Interviewer: The target is a lipocalin-like domain-containing protein from Duganella.

Target sequence: MRQLKLLLPWLLCATAGHASACAINEQDLLQSWSRSKGGDFEEFKLAREGGVRSFSSFLDHRLEMTGSWTFTKCLLHVANGSNAKLSVDYKVVSLDKGVLTLQDRDSGETSVYKRLR

Starting nanobody, numbered sequentially like the target: QVQLQESGGGLVQPGGSLRLSCAASGFSIRFLNMGWFRQAPGKEREFVAASIRRSGSTNYADSVKGRFTISTDNAKNTVYLQMNSLNSGDTAVYYCAALDRKSRNVGSPEDVAYWGQGTQVTVSS

A model of the two together, with the target as the first chain:
């Protein structure tokens, strides 16, 4: 009776050992994303055209910087072209219904963005 | 093209105040730890202050704690150093720095990704 529910954790433990695959499709990242934080309105755009992956960021609707990006196994790498020390690594924690959650892998900070439209 | 341009240095009397500014271009300061270093004549470049992107917290060298305040304005892409209660030991060239994101030690010059050109601060009676 109540003991049958204890058998379910064994199946979850087995499946937990295989949760390495990324369920997030790169195509779904190809949008403009925004958030408001601390009085700032932050935006960024991920684009892919002719195999070129371009990044643009905006602060309070003004172009802030451009760069490139890659996406592999839920890791989003954003580079400011000429200097690897300025690059940022994000884990894409989730993407669902126009809500994108990123974790900065250096700081551990989590940021939530909404699709800009 | 990455650039850091300091301003606001000058001559000040002991006990006086100055505010340094560092305007950044070619990157956004909100993505990095930013800091200030200084170099007195004949001495090595030393850490002054850092703003930690992750927490918004600040770190200071012991010699300036309570007198200096680092701050940022992301909209202007500018870092500031407010310096109060200045004394002759504060005379130096002050450098704005963009710190390496991978660095765990914000106080080391070796972990600086970019340096500004420097601005002179002279404290004399």
């Amino acid at each position: 009776m109540r003991q049958l529910k204890l058998l379910l954790p064994w199946l979850l433990c087995a499946t937990a050992g295989h949760a390495s695959a990324c369920a997030i499709n790169e195509q779904d990242l190809l949008q403009s994303w925004s958030r408001s934080k601390g009085g700032d309105f932050e935006e960024f755009k991920l684009a892919r055209e002719g195999g070129v992956r371009s990044f643009s960021s905006f602060l309070d609707h003004r172009l802030e910087m451009t760069g490139s990006w890659t996406f592999t196994k839920c890791l989003l790498h954003v580079a400011n072209g000429s200097n690897a020390k300025l690059s940022v690594d994000y884990k894409v924690v989730s993407l669902d219904k126009g809500v994108l959650t990123l974790q900065d892998r250096d700081s551990g900070e989590t940021s939530v963005y909404k699709r800009l439209r | 093209q990455v650039q850091l341009q300091e301003s606001g240095g000058g001559l000040v009397q002991p006990g006086g105040s100055l505010r340094l500014s560092c305007a950044a271009s070619g990157f956004s300061i909100r993505f990095l730890n930013m800091g200030w270093f200084r170099q007195a004549p004949g001495k090595e470049r030393e850490f002054v202050a850092a703003s930690i992107r992750r927490s918004g917290s600040t770190n200071y060298a012991d010699s300036v704690k309570g007198r200096f305040t680092i701050s940022t304005d992301n909209a202007k892409n500018t870092v500031y150093l407010q310096m109060n209660s200045l004394n002759s030991g504060d005379t130096a060239v002050y450098y704005c720095a963009a710190l390496d994101r991978k660095s765990r030690n914000v106080g080391s010059p070796e972990d600086v990704a970019y340096w500004g050109q420097g601005t002179q601060v002279t404290v004399s009676s």

Designer: Every structure and binding outcome here comes from prediction, and nothing has been measured.

Interviewer: The first round changes the binder's Lys102 to Asp. In CDR3, this lysine forms salt bridges with target Asp89 and Asp106. What happens?

Designer: Computed binding goes down, and no reliable pose emerges. A negative charge facing those aspartates probably turns attraction into repulsion. The starting design stays.

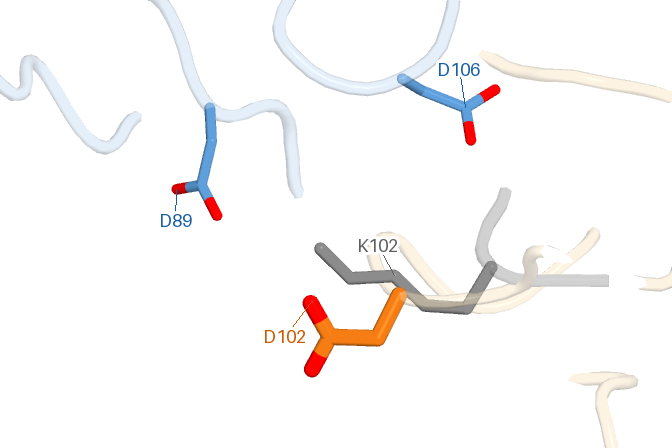
Lys102 to Asp near target Asp89 and Asp106, with the old side chain gray, the new one orange and target residues blue. In every panel, a dashed line is a polar contact in that particular model; a bond that most other predictions lack is treated as absent in the text.

Interviewer: What about Arg54 to Ser in CDR2? The arginine rests against target Ser107 and hydrogen-bonds to its backbone.

Designer: It is predicted to be tolerated, with no clear gain, so it isn't kept. Serine hydrogen-bonds to target Asp104, reaches Lys37 through its backbone and lies against Glu109. These contacts may offset the lost ones.

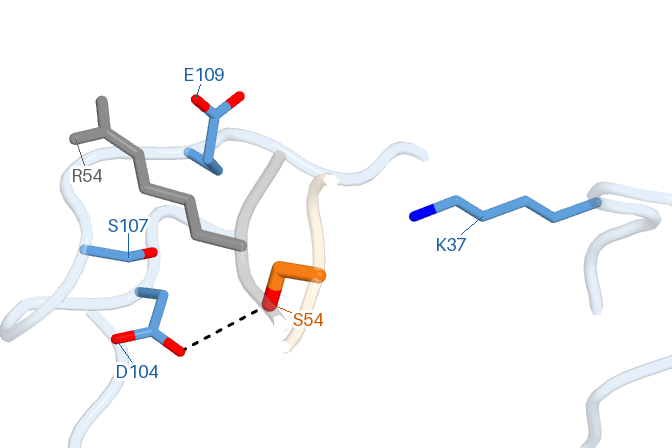
Arg54 to Ser, with the old binder overlaid on the new pose, near target Lys37, Asp104, Ser107 and Glu109.

Interviewer: Next come Arg30 to Leu and Arg101 to Gln. In CDR1, Arg30 pairs with target Glu42 and Glu64. In CDR3, Arg101 pairs with target Asp104 and Asp106, touches Val88 and bonds to the Ser87 backbone.

Designer: Predicted binding is reduced, and the placement becomes uncertain. Removing positive charges from acidic surroundings is a plausible cause, though neither mutation can be singled out. Both are dropped.

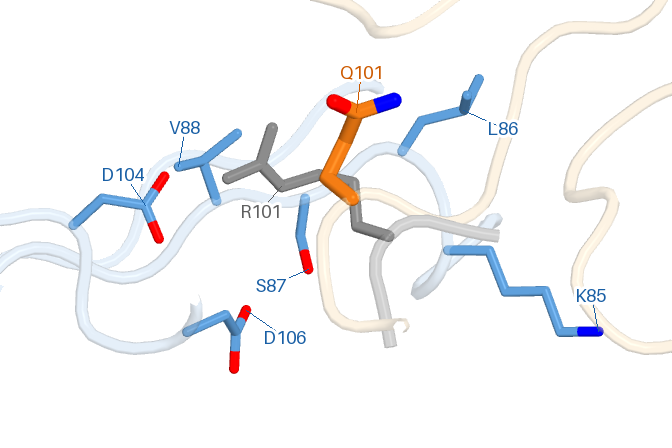
Arg101 to Gln near target Ser87, Val88, Asp104 and Asp106.

Interviewer: And Tyr114 to Gln? This CDR3 tyrosine hydrogen-bonds to target Asn83 and lies against it and Leu86.

Designer: Computed binding goes up sharply, making this the best design so far. Glutamine keeps the hydrogen bond, and the backbone of binder Ala113 now also bonds to Asn83. A slimmer polar side chain may let the two loops settle together.

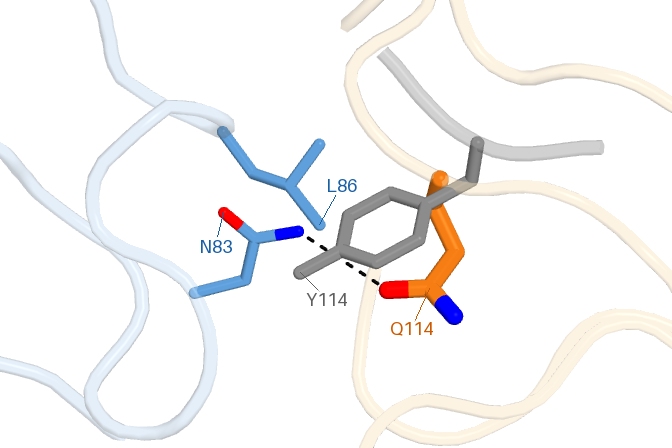
Tyr114 to Gln beside target Asn83 and Leu86.

Interviewer: On that design, take Gly26 to Asn with Asp100 to Trp. The backbone of Gly26, in CDR1, bonds to target Asn80, while Asp100, in CDR3, only grazes target Lys85.

Designer: The pair is predicted to be very damaging and is discarded. Asn26 keeps the backbone bond and Trp100 rests on Lys85, so the contacts don't explain the loss.

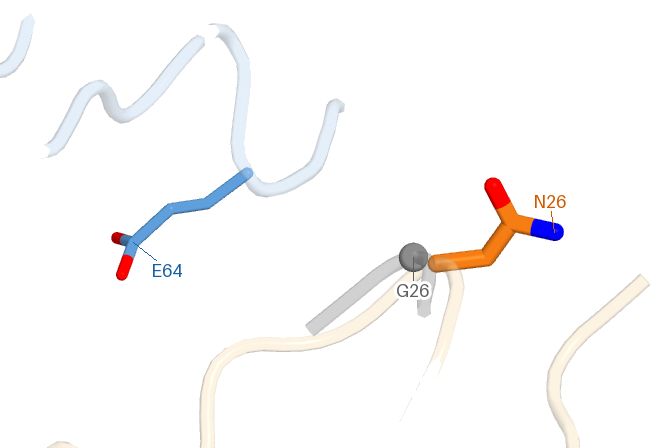
Gly26 to Asn near target Glu64.

Interviewer: How does Phe31 to Leu fare? That CDR1 ring sits against target Met65 and Val88.

Designer: It is predicted to diminish binding, so phenylalanine stays. Leucine only brushes target Val88 and Tyr90, and seems too small to fill this hydrophobic patch in the present pose.

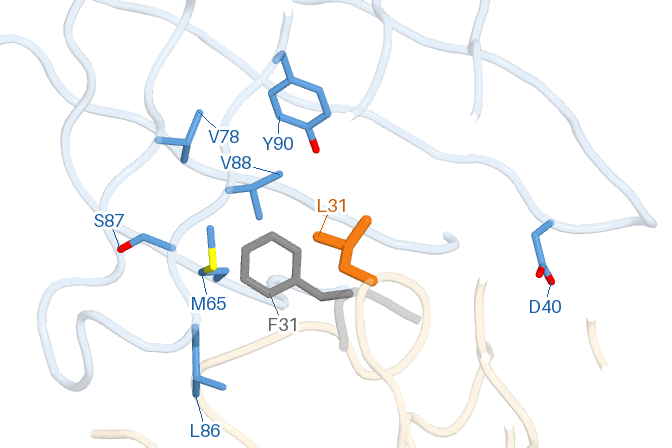
Phe31 to Leu near target Met65, Val88 and Tyr90.

Interviewer: Then Arg30 to Ile? In the best design so far, the arginine makes only light contact with target Glu42 and Leu59.

Designer: Computed binding falls steeply, with no dependable pose, and the mutation is rejected. Such light contacts don't account for that. Arginine's charge may matter at longer range, or branched isoleucine may disturb the loop.

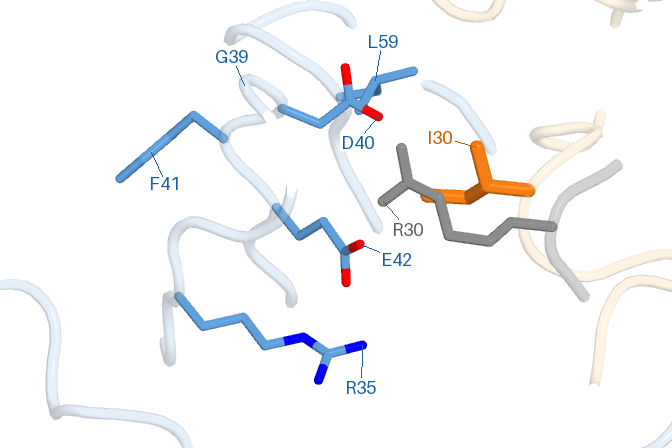
Arg30 to Ile near target Arg35, Asp40, Glu42 and Leu59.

Interviewer: Consider Gly26 to Tyr with Asp100 to Glu. Gly26 has its backbone bond to target Asn80, and Asp100 its faint contact with target Lys85.

Designer: Predicted binding is greatly reduced, the pose is unresolved, and neither is kept. A large ring replacing glycine could strain or crowd CDR1, but the glutamate may also contribute.

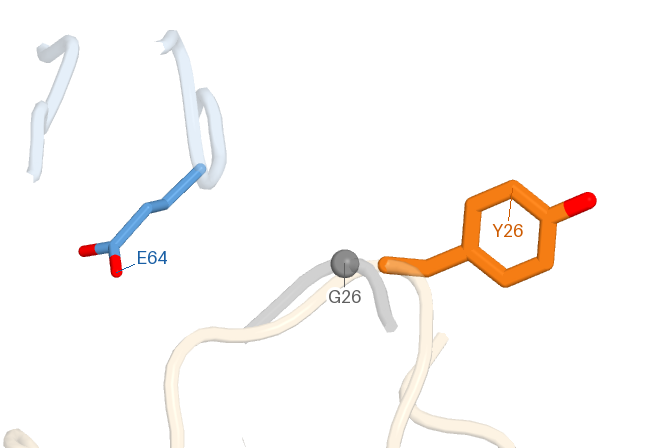
Gly26 to Tyr near target Glu64.

Interviewer: What of Gly26 to Ala alone, at that same contact with target Asn80?

Designer: Computed binding goes down, so glycine remains. The backbone bond survives, but binder Leu32 loses contact with target Leu86. If even a methyl group has a cost, the loop may rely on glycine's backbone freedom.

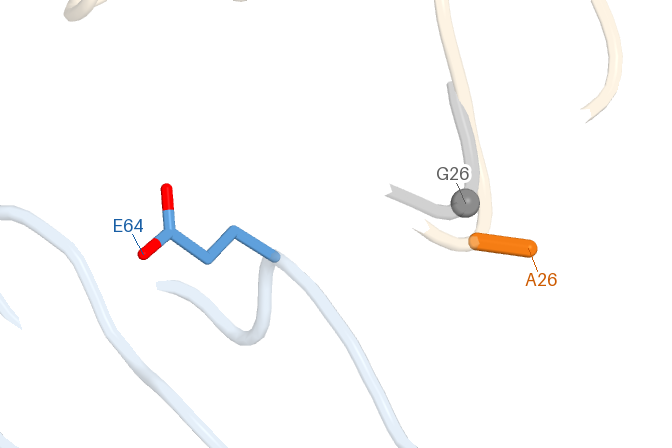
Gly26 to Ala near target Glu64.

Interviewer: Now Arg30 to Lys with Phe31 to Trp. Arg30 skims target Glu42 and Leu59, and Phe31 lies on target Met65 and Val88.

Designer: Together they are predicted to be damaging and are set aside. Lys30 sits near the target's similarly charged Arg35. Trp31 moves onto target Gly39, Asp40 and Phe41, hydrogen-bonding to Glu64 and the Asp40 backbone. Repulsion or leaving the hydrophobic patch could be responsible.

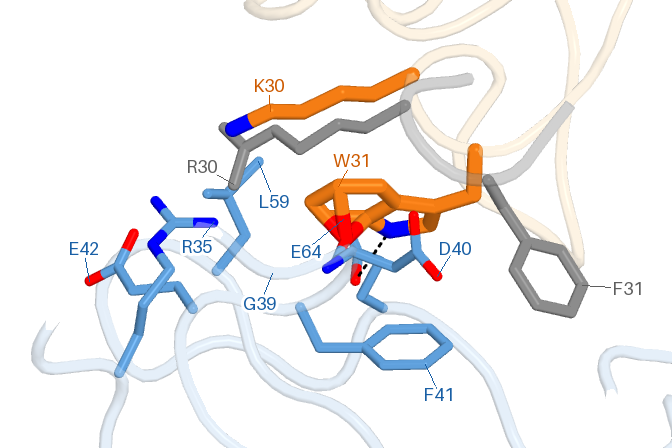
Arg30 to Lys and Phe31 to Trp near target Arg35, Gly39, Asp40, Phe41 and Glu64.

Interviewer: And Ser28 to Ala, in CDR1? The serine touches target Glu64 and hydrogen-bonds to it.

Designer: That is predicted to boost binding greatly, and joins Gln114 in the best design so far. Alanine nestles against target Glu64 and Met65, while its backbone bonds to Asn80. A small nonpolar group may fit better here than a hydroxyl that must shed water.

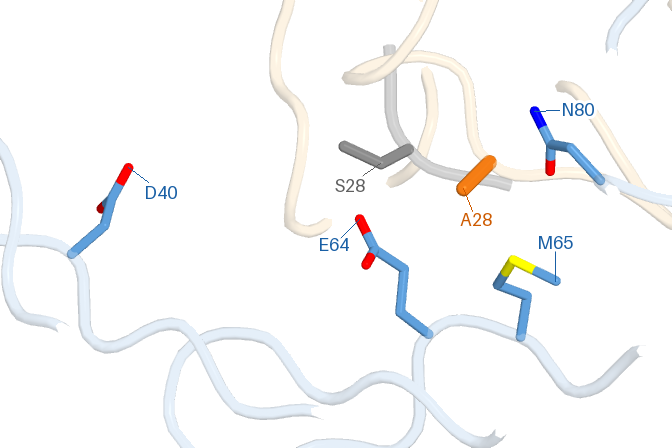
Ser28 to Ala near target Glu64, Met65 and Asn80.

Interviewer: From there, take Phe31 to Tyr with Arg54 to Tyr. Phe31 now rests on target Val88, and Arg54 touches target Ser107 and bonds to its backbone.

Designer: Computed binding drops a long way, so both are dropped. Tyr31 shifts to target Met65, while Tyr54 bonds to target Asp104 and lies along Ser107 and Glu109. Binder Ala28 loses its bond to Asn80, and binder Arg53 its salt bridge to Glu109. The new rings may unsettle their neighbours.

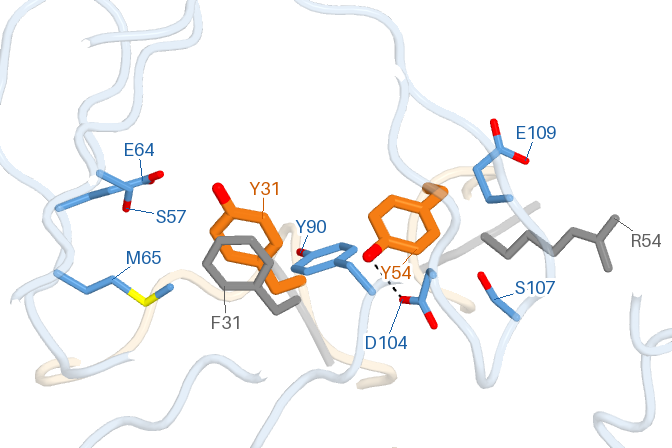
Phe31 to Tyr and Arg54 to Tyr near target Met65, Asp104, Ser107 and Glu109.

Interviewer: What about Leu32 to Val with Ser55 to Gly? Leu32, in CDR1, leans on target Leu86, while Ser55, in CDR2, has no lasting target contact.

Designer: Predicted binding is much reduced, and neither is retained. Valine still touches Leu86 and glycine stays out of contact, so there is no clear local cause. Glycine might loosen CDR2, but the effects can't be separated.

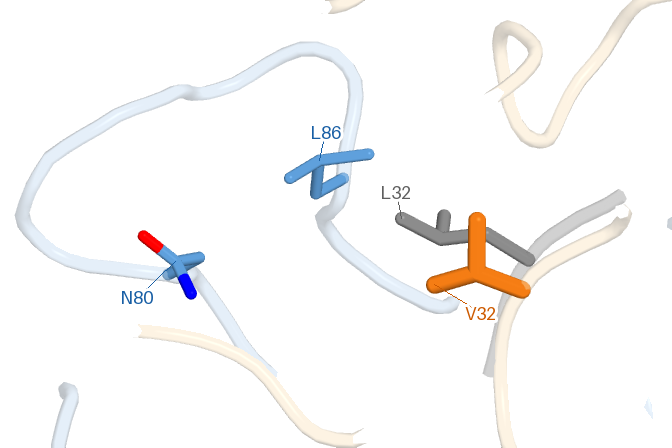
Leu32 to Val near target Asn80 and Leu86.

Interviewer: Next are Gly26 to Arg and Phe27 to Ser, both in CDR1. Gly26 now just brushes target Asn80 and Gly81, while Phe27 lies against target Asn80 and Leu86.

Designer: The pair is predicted to diminish binding severely and is discarded. The pose shifts, with Arg26 on target Leu59 and Ser27 bonding to target Glu64. Losing either the flexible glycine or the ring against Leu86 could dislodge the loop.

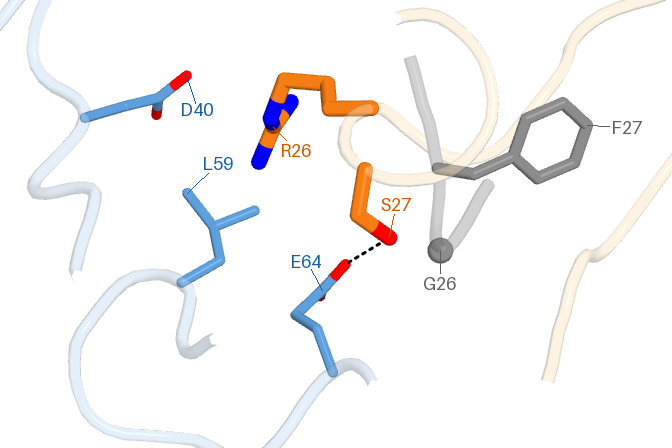
Gly26 to Arg and Phe27 to Ser, with the old binder overlaid on the new pose, near target Asp40, Leu59 and Glu64.

Interviewer: How does Phe31 to Leu do with Ala28 present and the ring resting on target Val88?

Designer: Computed binding goes down heavily, so Phe31 stays. Leucine lands on target Asp40 and Phe41 instead. Giving up the hydrophobic contact with Val88 may be the cost.

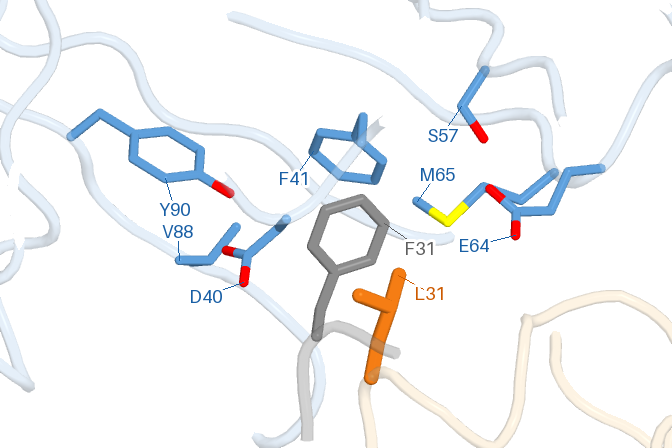
Phe31 to Leu near target Asp40, Phe41 and Val88.

Interviewer: And Arg101 to Asp? The arginine forms salt bridges with target Asp104 and Asp106, touches Leu86 and Val88, and shares a backbone hydrogen bond with Lys85.

Designer: It is predicted to be highly damaging and isn't kept. Aspartate only rests against target Ser87. It probably lacks both the reach for the hydrophobic contacts and the charge for this acidic patch.

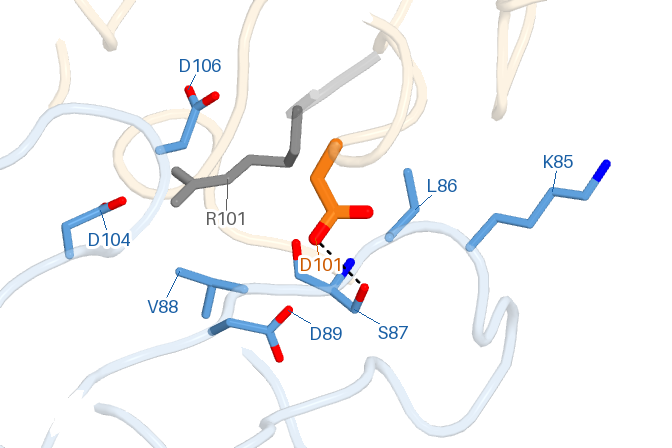
Arg101 to Asp near target Ser87, Val88, Asp104 and Asp106.

Interviewer: Now combine Phe31 to Leu with Leu32 to Val. The old residues touch target Val88 and Leu86, respectively.

Designer: Predicted binding is improved, giving a new best design so far. Leu31 touches target Asp40 and Val88, Val32 holds Leu86, and binder Val2 gains contact with target Asn83 and Leu86. Leu31 alone was unfavorable on the same background, so the smaller neighbour may let it reach Val88. Val32 alone is untested.

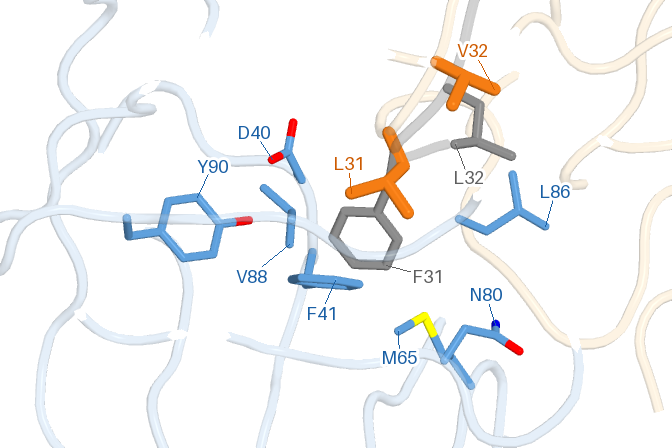
Phe31 to Leu and Leu32 to Val near target Asp40, Leu86 and Val88.

Interviewer: On that design, what does Val112 to Arg do? This CDR3 valine hardly reaches target Lys85.

Designer: Computed binding goes down markedly, so valine stays. Arginine makes equally little contact, while binder Arg101 loses its salt bridge to target Asp104, and binder Lys102 its bridge to Asp106. A positive charge near Lys85 may push CDR3 out of position.

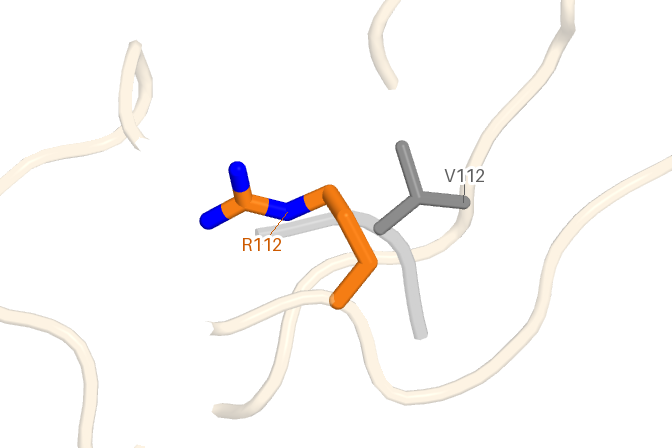
Val112 to Arg, with no target residue close enough to be drawn.

Interviewer: Which design is best overall?

Designer: The one carrying Ser28 to Ala, Phe31 to Leu, Leu32 to Val and Tyr114 to Gln. Its predicted binding is far better than the starting design's, and its interface is modelled with confidence.

Final sequence: QVQLQESGGGLVQPGGSLRLSCAASGFAIRLVNMGWFRQAPGKEREFVAASIRRSGSTNYADSVKGRFTISTDNAKNTVYLQMNSLNSGDTAVYYCAALDRKSRNVGSPEDVAQWGQGTQVTVSS

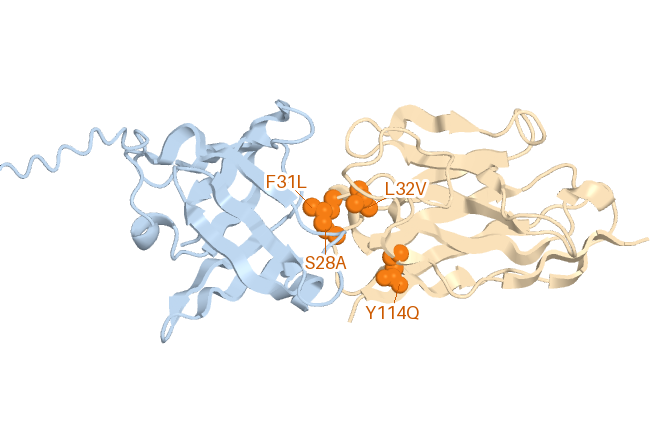
The final complex, with the target pale blue, the binder pale orange and side chains that differ from the start as orange spheres.

Interviewer: What does this target want from a binder?

Designer: The predictions favor positive side chains facing its aspartates: binder Arg101 against target Asp104 and Asp106, and binder Lys102 against Asp89 and Asp106. Binder Arg53 and Arg54 add salt bridges among target Asp40, Asp104 and Glu109, although serine was tolerated at 54 in the starting design. Binder Arg30 is also favored, despite lying near target Arg35.

Beside that charged region, they favor hydrophobic cover for target Leu86 and Val88, supplied by binder Val2, Phe27, Leu31 and Val32, with Leu31 favored only alongside Val32. They also prefer glycine at binder position 26, a small nonpolar alanine at 28 against target Glu64, and a slim polar glutamine at 114 bonding to target Asn83.

They argue against acidic residues at binder positions 101 and 102, any of the tested side chains at 26, isoleucine at 30 and arginine at 112. Tryptophan and tyrosine at 31 also look unpromising, though each appears only with another mutation.